# A nanobody against a Pseudomonas DUF1652 protein

The target is a DUF1652 domain-containing protein from Pseudomonas: MFLSALELRNIIESSFLPKRCQCTLSPDLSMTIKVYSDRKTDHLDLMVTGINAKHLNGCREINDLIAELRVDMQNKAEVQTLHPDRKAL

The starting nanobody, numbered sequentially along its chain: QVQLQESGGGLVQPGGSLRLSCAASGSTSGIINMGWYRQAPGKQRELVAAIDDGGDTGYADSVKGRFTISRDNAKNTVYLQMNSLKPEDTAVYYCTAFSSSSLKRYWGQGTQVTVSS

Predicted complex (target, then binder):
């Protein structure tokens, strides 16, 4: 399956509704994903940088990424008071 | 495949209320969010409200405080309660669902909402 950068971004951003998600792709195919709380527009529930988009070339790889991010978001919400995000901006 | 069936649209006076319903059928176990978009004549389709499988909700700024989205997970049905309707809410309202199983967003056929005195 071939996906354009736009299609990949749309899939990832669509999967996080209702939360606002900003997916950006740099020229070196490094991807950053920010997921915001809809209660506070400047509050991030999740931020992940340095995702290698070269390997996101099939449904399996993309679905695995989405599942991992959703788990990370859930764990971060449960653990945020004990283990602050080590890779926070 | 996911099929979405909307109902509840119609004509209403400004200040009135409507409740939209959308039932999902088919391969629904992979749905991780559902919601409503709307499209007014000559405009692009825009997000109105969405709800995920954990019950978290989000709204466009233009409808916050007036519209409420809810979901009955047992029936795979999403609802949009629209209160204090304004003429600018006039649009075709489309139900939508995203499936993680197919990595696709599915759309209903749309239901017309018209707010006019």
């Amino acid at each position: 399956m071939f996906l354009s950068a736009l299609e990949l971004r749309n899939i990832i951003e669509s999967s996080f509704l209702p939360k606002r998600c900003q997916c950006t792709l740099s020229p070196d195919l490094s991807m950053t994903i920010k997921v915001y709380s809809d209660r506070k527009t400047d509050h991030l529930d999740l931020m992940v940088t340095g995702i290698n988009a070269k390997h996101l070339n099939g449904c399996r790889e993309i679905n695995d990424l989405i599942a991992e991010l959703r788990v990370d978001m859930q764990n971060k919400a449960e653990v945020q008071t004990l283990h602050p995000d080590r890779k926070a901006l | 495949q996911v099929q979405l069936q909307e109902s509840g649209g119609g004509l209403v006076q400004p200040g009135g209320s409507l409740r939209l319903s959308c039932a999902a059928s088919g391969s629904t176990s992979g749905i991780i969010n559902m919601g409503w978009y709307r499209q007014a004549p000559g405009k692009q389709r825009e997000l109105v409200a969405a709800i995920d499988d954990g019950g978290d909700t989000g709204y466009a700024d233009s409808v916050k405080g007036r519209f409420t989205i809810s979901r009955d997970n047992a029936k795979n049905t999403v609802y949009l309660q629209m209160n204090s309707l304004k003429p600018e809410d006039t649009a075709v309202y489309y139900c939508t669902a995203f499936s993680s199983s197919s990595l696709k967003r599915y759309w209903g056929q749309g239901t017309q909402v018209t707010v006019s005195s």

All structures and binding outcomes here are computed predictions, not laboratory measurements.

## Around target Ser15 and Pro18

Is the I32L+I51M variant predicted to bind more strongly than the starting nanobody?

Result: Yes, more strongly, and it becomes the working design. In CDR1, binder Ile32 lies against target Ser15 and Arg70, while Leu32 keeps only Arg70. Binder position 51, in CDR2, grazes target Pro18 either way. Binder Tyr37 newly meets target Leu17, so the benefit may be indirect.

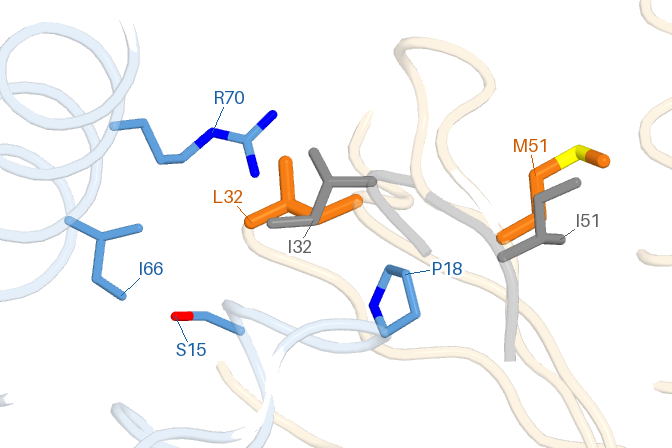
I32L+I51M near target Ser15, Pro18 and Arg70, with old side chains gray, new ones orange and target residues blue. Only one of the repeated predictions is pictured each time, with dashes for its possible hydrogen bonds; only those that persist from model to model count as bonds in the text.

Does N33D+R105L strengthen or weaken the modelled complex?

Result: It weakens it greatly, leaving no reliable pose. Binder Asn33 normally hydrogen-bonds to the backbone of target Ser14, Ser15 and Leu17, and CDR3's Arg105 bonds to target Ser14. Neither new side chain can donate a hydrogen bond, which may explain the loss.

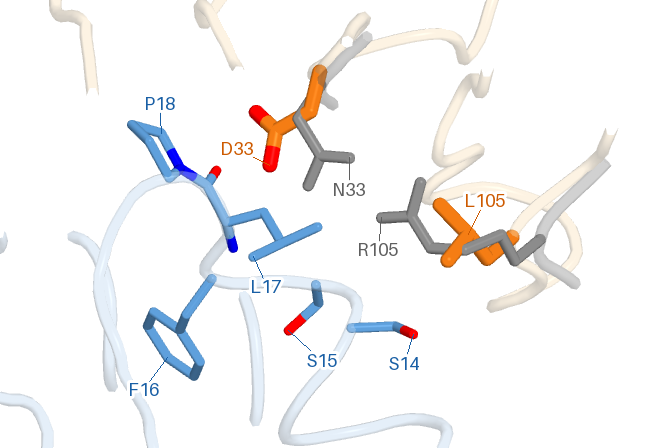
N33D+R105L overlaid on the earlier pose, beside target Ser14 through Pro18.

Should we expect N33M+D52V+G58K to boost binding?

Result: No, expect a steep decline. The nanobody cannot be placed with confidence. Methionine lacks the hydrogen-bonding amide of binder Asn33, a plausible cause, though both CDR2 mutations also alter the surface facing target Pro18.

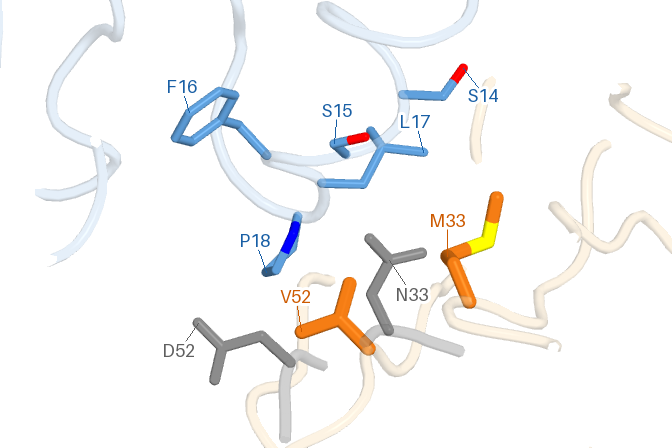
N33M+D52V beside target Ser14 through Pro18.

Does A50S+S100H compromise predicted binding?

Result: Yes, severely, and the pose becomes uncertain. Binder Ala50 rests on target Pro18 in the working design, and CDR3's Ser100 makes a backbone hydrogen bond to target Asn63. A polar serine may suit the proline ring poorly, or histidine may disturb CDR3.

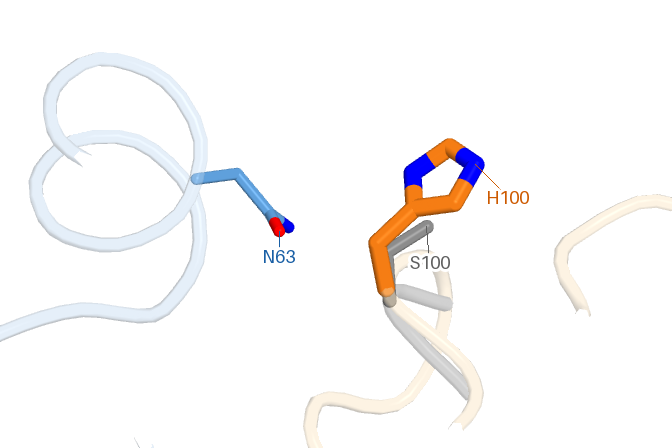
S100H overlaid on the earlier pose, beside target Asn63.

## The target's loops and the helix around Asn63

Is D56F+S99D a stronger predicted binder than the working design?

Result: Yes, stronger, and both mutations are kept. Binder Asp56 only brushes target Pro18, whereas Phe56 lies against Pro18 and Lys19. An aromatic ring suits proline and the carbon stem of lysine, making it the likelier contributor. Binder position 99 has no lasting contact before or after.

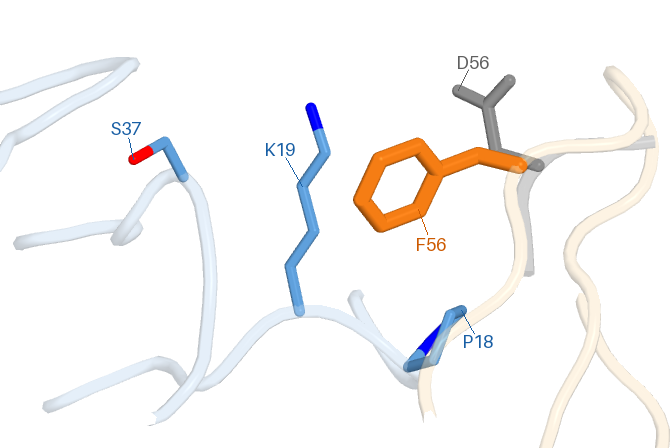
D56F with target Pro18, Lys19 and Ser37.

Does G58D+S100L strengthen or weaken the predicted complex?

Result: It does neither, so the working design stays. Binder Gly58 hardly reaches target Pro18, but Asp58 presses against it and forms a salt bridge with target Arg39. Binder Leu100 keeps the backbone bond and adds packing against target Asn63 and Ile66. The contacts do not explain why these additions bring no gain.

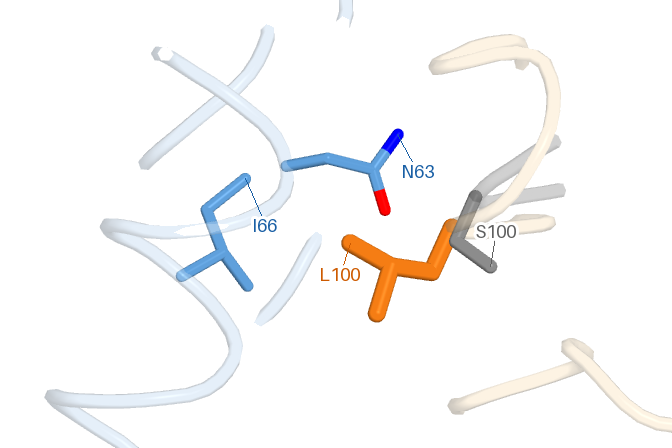
S100L with target Asn63 and Ile66.

Should we expect a boost from G58D+L103V?

Result: No, expect a large decline. Leu103, in CDR3, covers a hydrophobic patch of target Ile11, Cys59 and Ile62. In the variant the pose shifts, and neither mutated residue holds a steady contact. The shorter valine may anchor less well in this particular sequence.

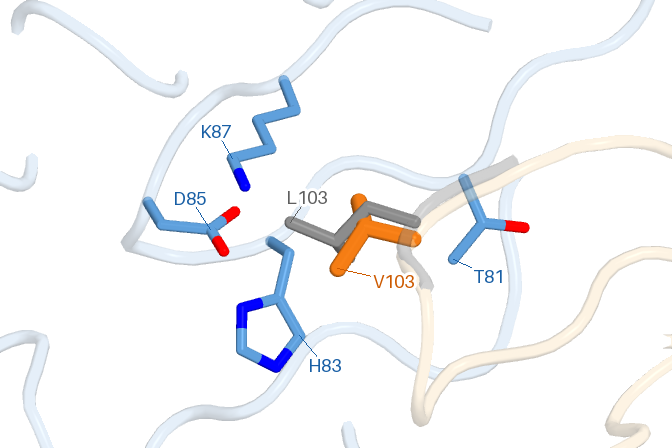
L103V with target Thr81, His83, Asp85 and Lys87, the old binder overlaid on the variant's pose.

Does D52I+S100E compromise computed binding?

Result: Yes, badly, with no dependable pose. Isoleucine replaces binder Asp52 against target Pro18, and glutamate puts a charge near target Asn63. A greasy residue beside proline sounds attractive, but aspartate's shape or polarity may matter to CDR2.

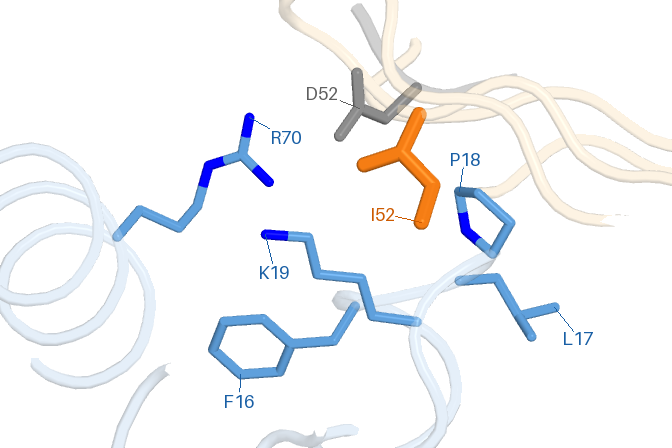
D52I overlaid on the earlier pose, near target Pro18, Lys19 and Arg70.

Is N33Y+A50V+L103I predicted to bind more strongly than the working design?

Result: No, far more weakly, and its placement is unresolved. The binder loses Asn33's bonds to the target backbone, gains bulk facing target Pro18 and changes its branching at the hydrophobic patch. All three replacements of Asn33 accompany a lost pose, which suggests its amide matters, although none comes alone.

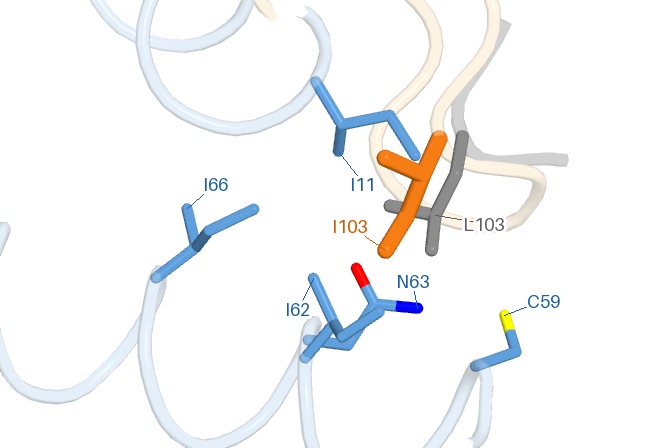
L103I overlaid on the earlier pose, near target Ile11, Cys59 and Ile62.

Does G58D+L103V+R105M strengthen or weaken the modelled complex?

Result: It strengthens it, and all three mutations join the working design. Binder Asp58 contacts target Pro18 and Arg39, hydrogen-bonding to the latter's backbone. Binder Val103 holds the hydrophobic patch and adds target Asn63, while binder Phe98 reaches target Ile66. Binder Met105 gives up arginine's bonds to target Ser14 and only skims the surface. The binder also loses Tyr37's packing and Ser100's backbone bond.

Only R105M separates this variant from the much poorer G58D+L103V, so it makes the difference in that setting. Its own contacts do not explain why; perhaps it lets CDR3 settle differently.

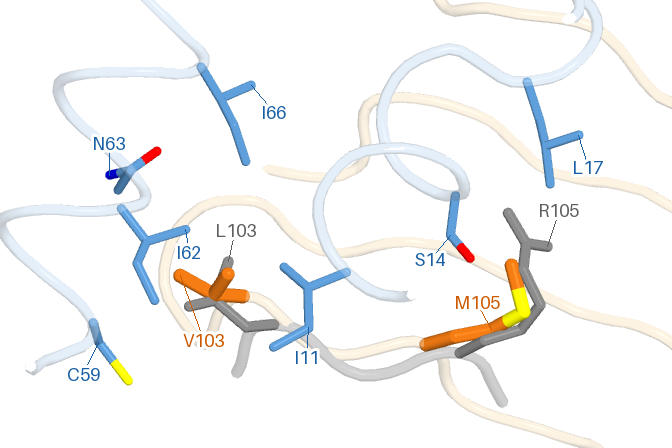
L103V+R105M with target Ile11, Ser14, Leu17, Cys59, Ile62 and Asn63.

Should we expect M51I+F56S to boost binding?

Result: No, expect a decline. Binder Phe56 now spans target Pro18, Lys19 and Asp38, while serine scarcely reaches Pro18. Binder Asp58 loses its packing there too. Contacts at binder position 51 are unchanged, so the missing ring is the more visible explanation.

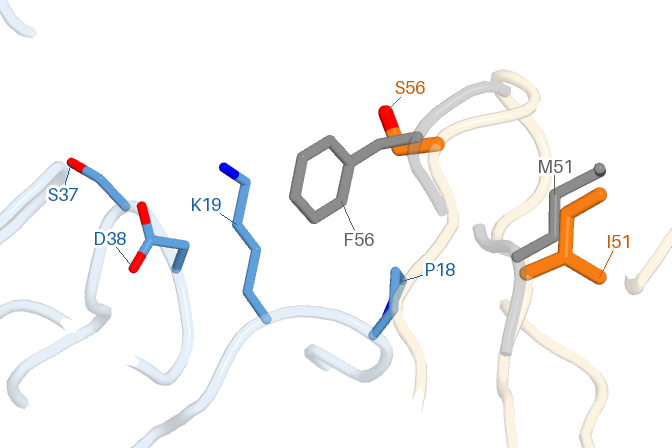
M51I+F56S with target Pro18, Lys19 and Asp38.

## The helical face from target Cys59 to Arg70

Does L32I+D52I compromise predicted binding?

Result: Yes, heavily, and no convincing pose emerges. Binder Leu32 normally meets target Arg70, and binder Asp52 meets target Pro18. The starting nanobody docks with Ile32, so suspicion falls on D52I. Each variant with valine or isoleucine at binder position 52 loses its pose.

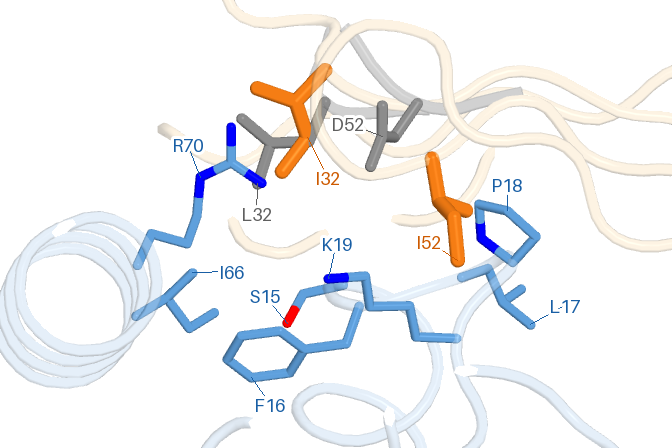
L32I+D52I overlaid on the earlier pose, near target Ser15, Pro18 and Arg70.

Is L32T+S100R+S101N a stronger predicted binder than the working design?

Result: No, much weaker. Binder Thr32 loses leucine's hold on target Arg70, and binder Asp53 loses its salt bridge to that residue. In CDR3, Arg100 only grazes target Asn63, as serine does, and Asn101 loses even faint contact. Binder Asp58 also leaves target Pro18, and binder Phe98 leaves target Ile66, suggesting a widespread loosening.

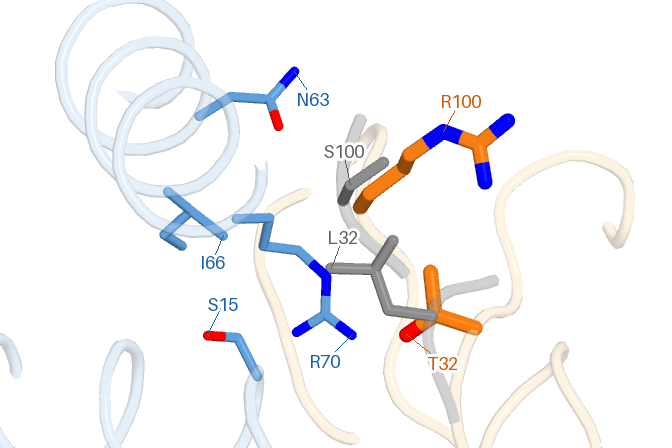
L32T+S100R with target Ser15, Asn63, Ile66 and Arg70.

Does D58N+S100Y+V103I strengthen or weaken the computed complex?

Result: It weakens it sharply. Binder Asn58 still contacts target Pro18 and Arg39, with its hydrogen bond moving to Pro18's backbone. Binder Tyr100 gains a hydrogen bond to target Asn63's backbone and packing against Asn63, Ile66 and Ala67. Binder Ile103 keeps the hydrophobic patch but loses target Asn63, and binder Phe98 loses target Ile66. Tyrosine may compete with Phe98, but the contacts hardly explain so large a drop.

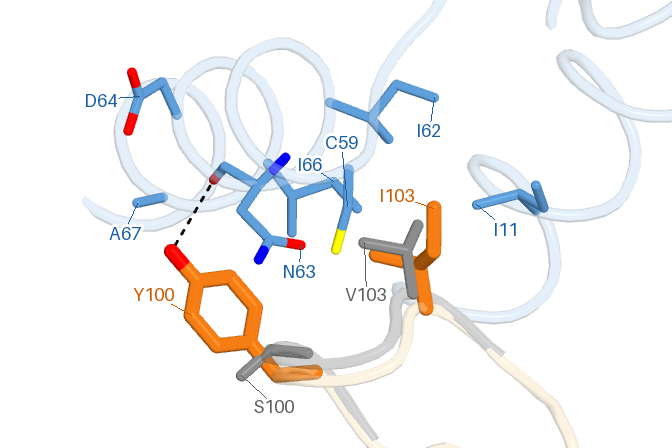
S100Y+V103I with target Ile11, Ile62, Asn63, Ile66 and Ala67.

Should we expect L32V+F56I to improve binding?

Result: No, expect a large decline. Binder Val32 only brushes target Ser15 and Arg70, and binder Ile56 keeps target Pro18 and Asp38 but misses Lys19. The binder again loses Asp53's salt bridge and Phe98's contact with target Ile66. Both replacements may simply lack reach.

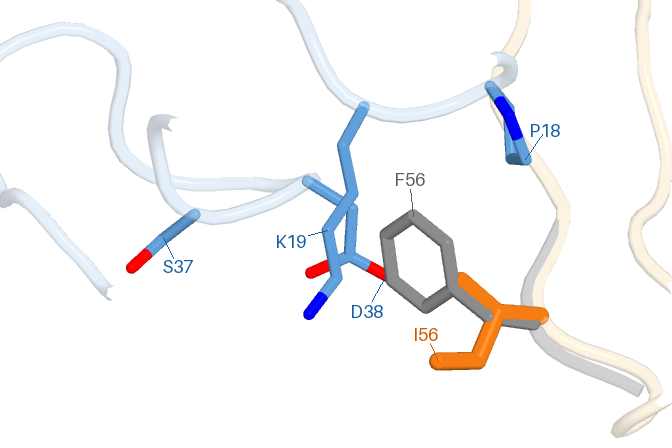
F56I with target Pro18, Lys19 and Asp38.

Does M51I+V103L compromise modelled binding?

Result: Yes, it does. Binder Leu103 touches the same target residues as valine, and binder position 51 stays marginal. The binder gains Leu32 packing against target Ser15 and recovers Ser100's backbone bond, but its Phe98 loses target Ile66. Valine may leave Phe98 more room, though M51I, present in two declines, could also contribute.

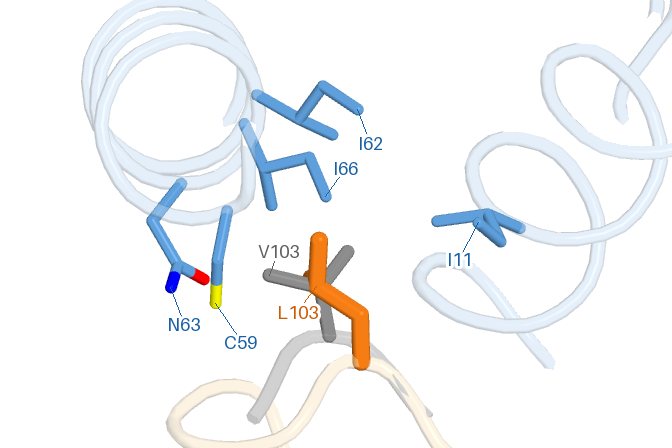
V103L with target Ile11, Cys59, Ile62, Asn63 and Ile66.

Is S100P+M105L predicted to bind more strongly than the working design?

Result: No, far more weakly, without a trustworthy pose. Binder Ser100 and Met105 make only glancing contacts, so lost packing explains little. Proline restricts the backbone and may distort CDR3, but leucine at binder position 105 also appears in an earlier variant that loses its pose.

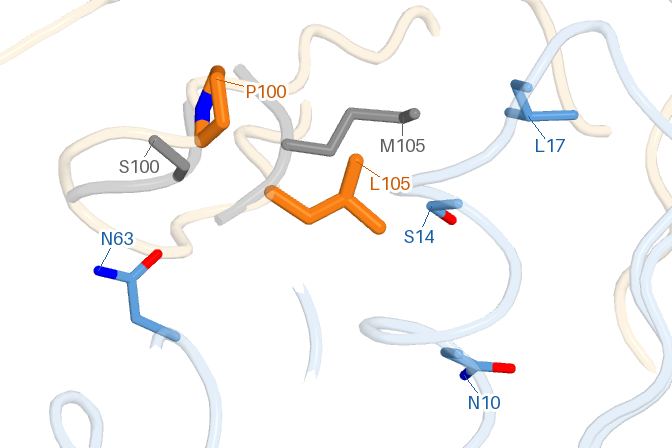
S100P+M105L with target Asn10, Ser14, Leu17 and Asn63.

## The whole interface

The best design carries I32L+I51M+D56F+G58D+S99D+L103V+R105M. It is predicted to bind far better than the start, with a confidently modelled interface.

Its sequence: QVQLQESGGGLVQPGGSLRLSCAASGSTSGILNMGWYRQAPGKQRELVAAMDDGGFTDYADSVKGRFTISRDNAKNTVYLQMNSLKPEDTAVYYCTAFDSSSVKMYWGQGTQVTVSS

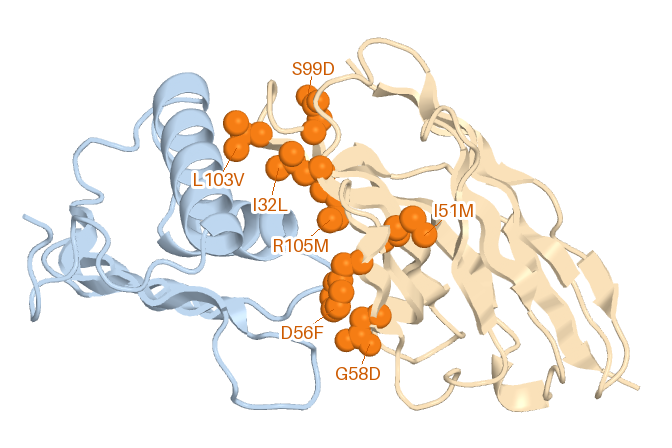
The final complex, with the target pale blue, the binder pale orange and side chains that differ from the start as orange spheres.

What does this target want? The predictions favor an amide at binder Asn33, bonding to the backbone of target Ser14, Ser15 and Leu17. Around target Pro18 they favor the binder's small Ala50, polar Asp52 and aromatic Phe56, with Asp58 extending to target Arg39. The binder's framework adds Leu47 against target Arg39 and a salt bridge from Asp61 to target Lys40, although binder Lys64 puts a like charge nearby.

On the helices, the predictions favor binder Leu32 and acidic Asp53 at target Arg70, binder Phe98 reaching target Ile66, and binder Val103 on the hydrophobic patch, provided Met105 accompanies it.

They disfavor variants that replace binder Asn33, put branched hydrophobic residues at 52, shorten Leu32, remove the ring at 56 or introduce proline at 100. No variant with a larger residue at 100 improves predicted binding, even with added contacts. Because the mutations come in groups, these preferences remain inferences that may depend on the surrounding sequence.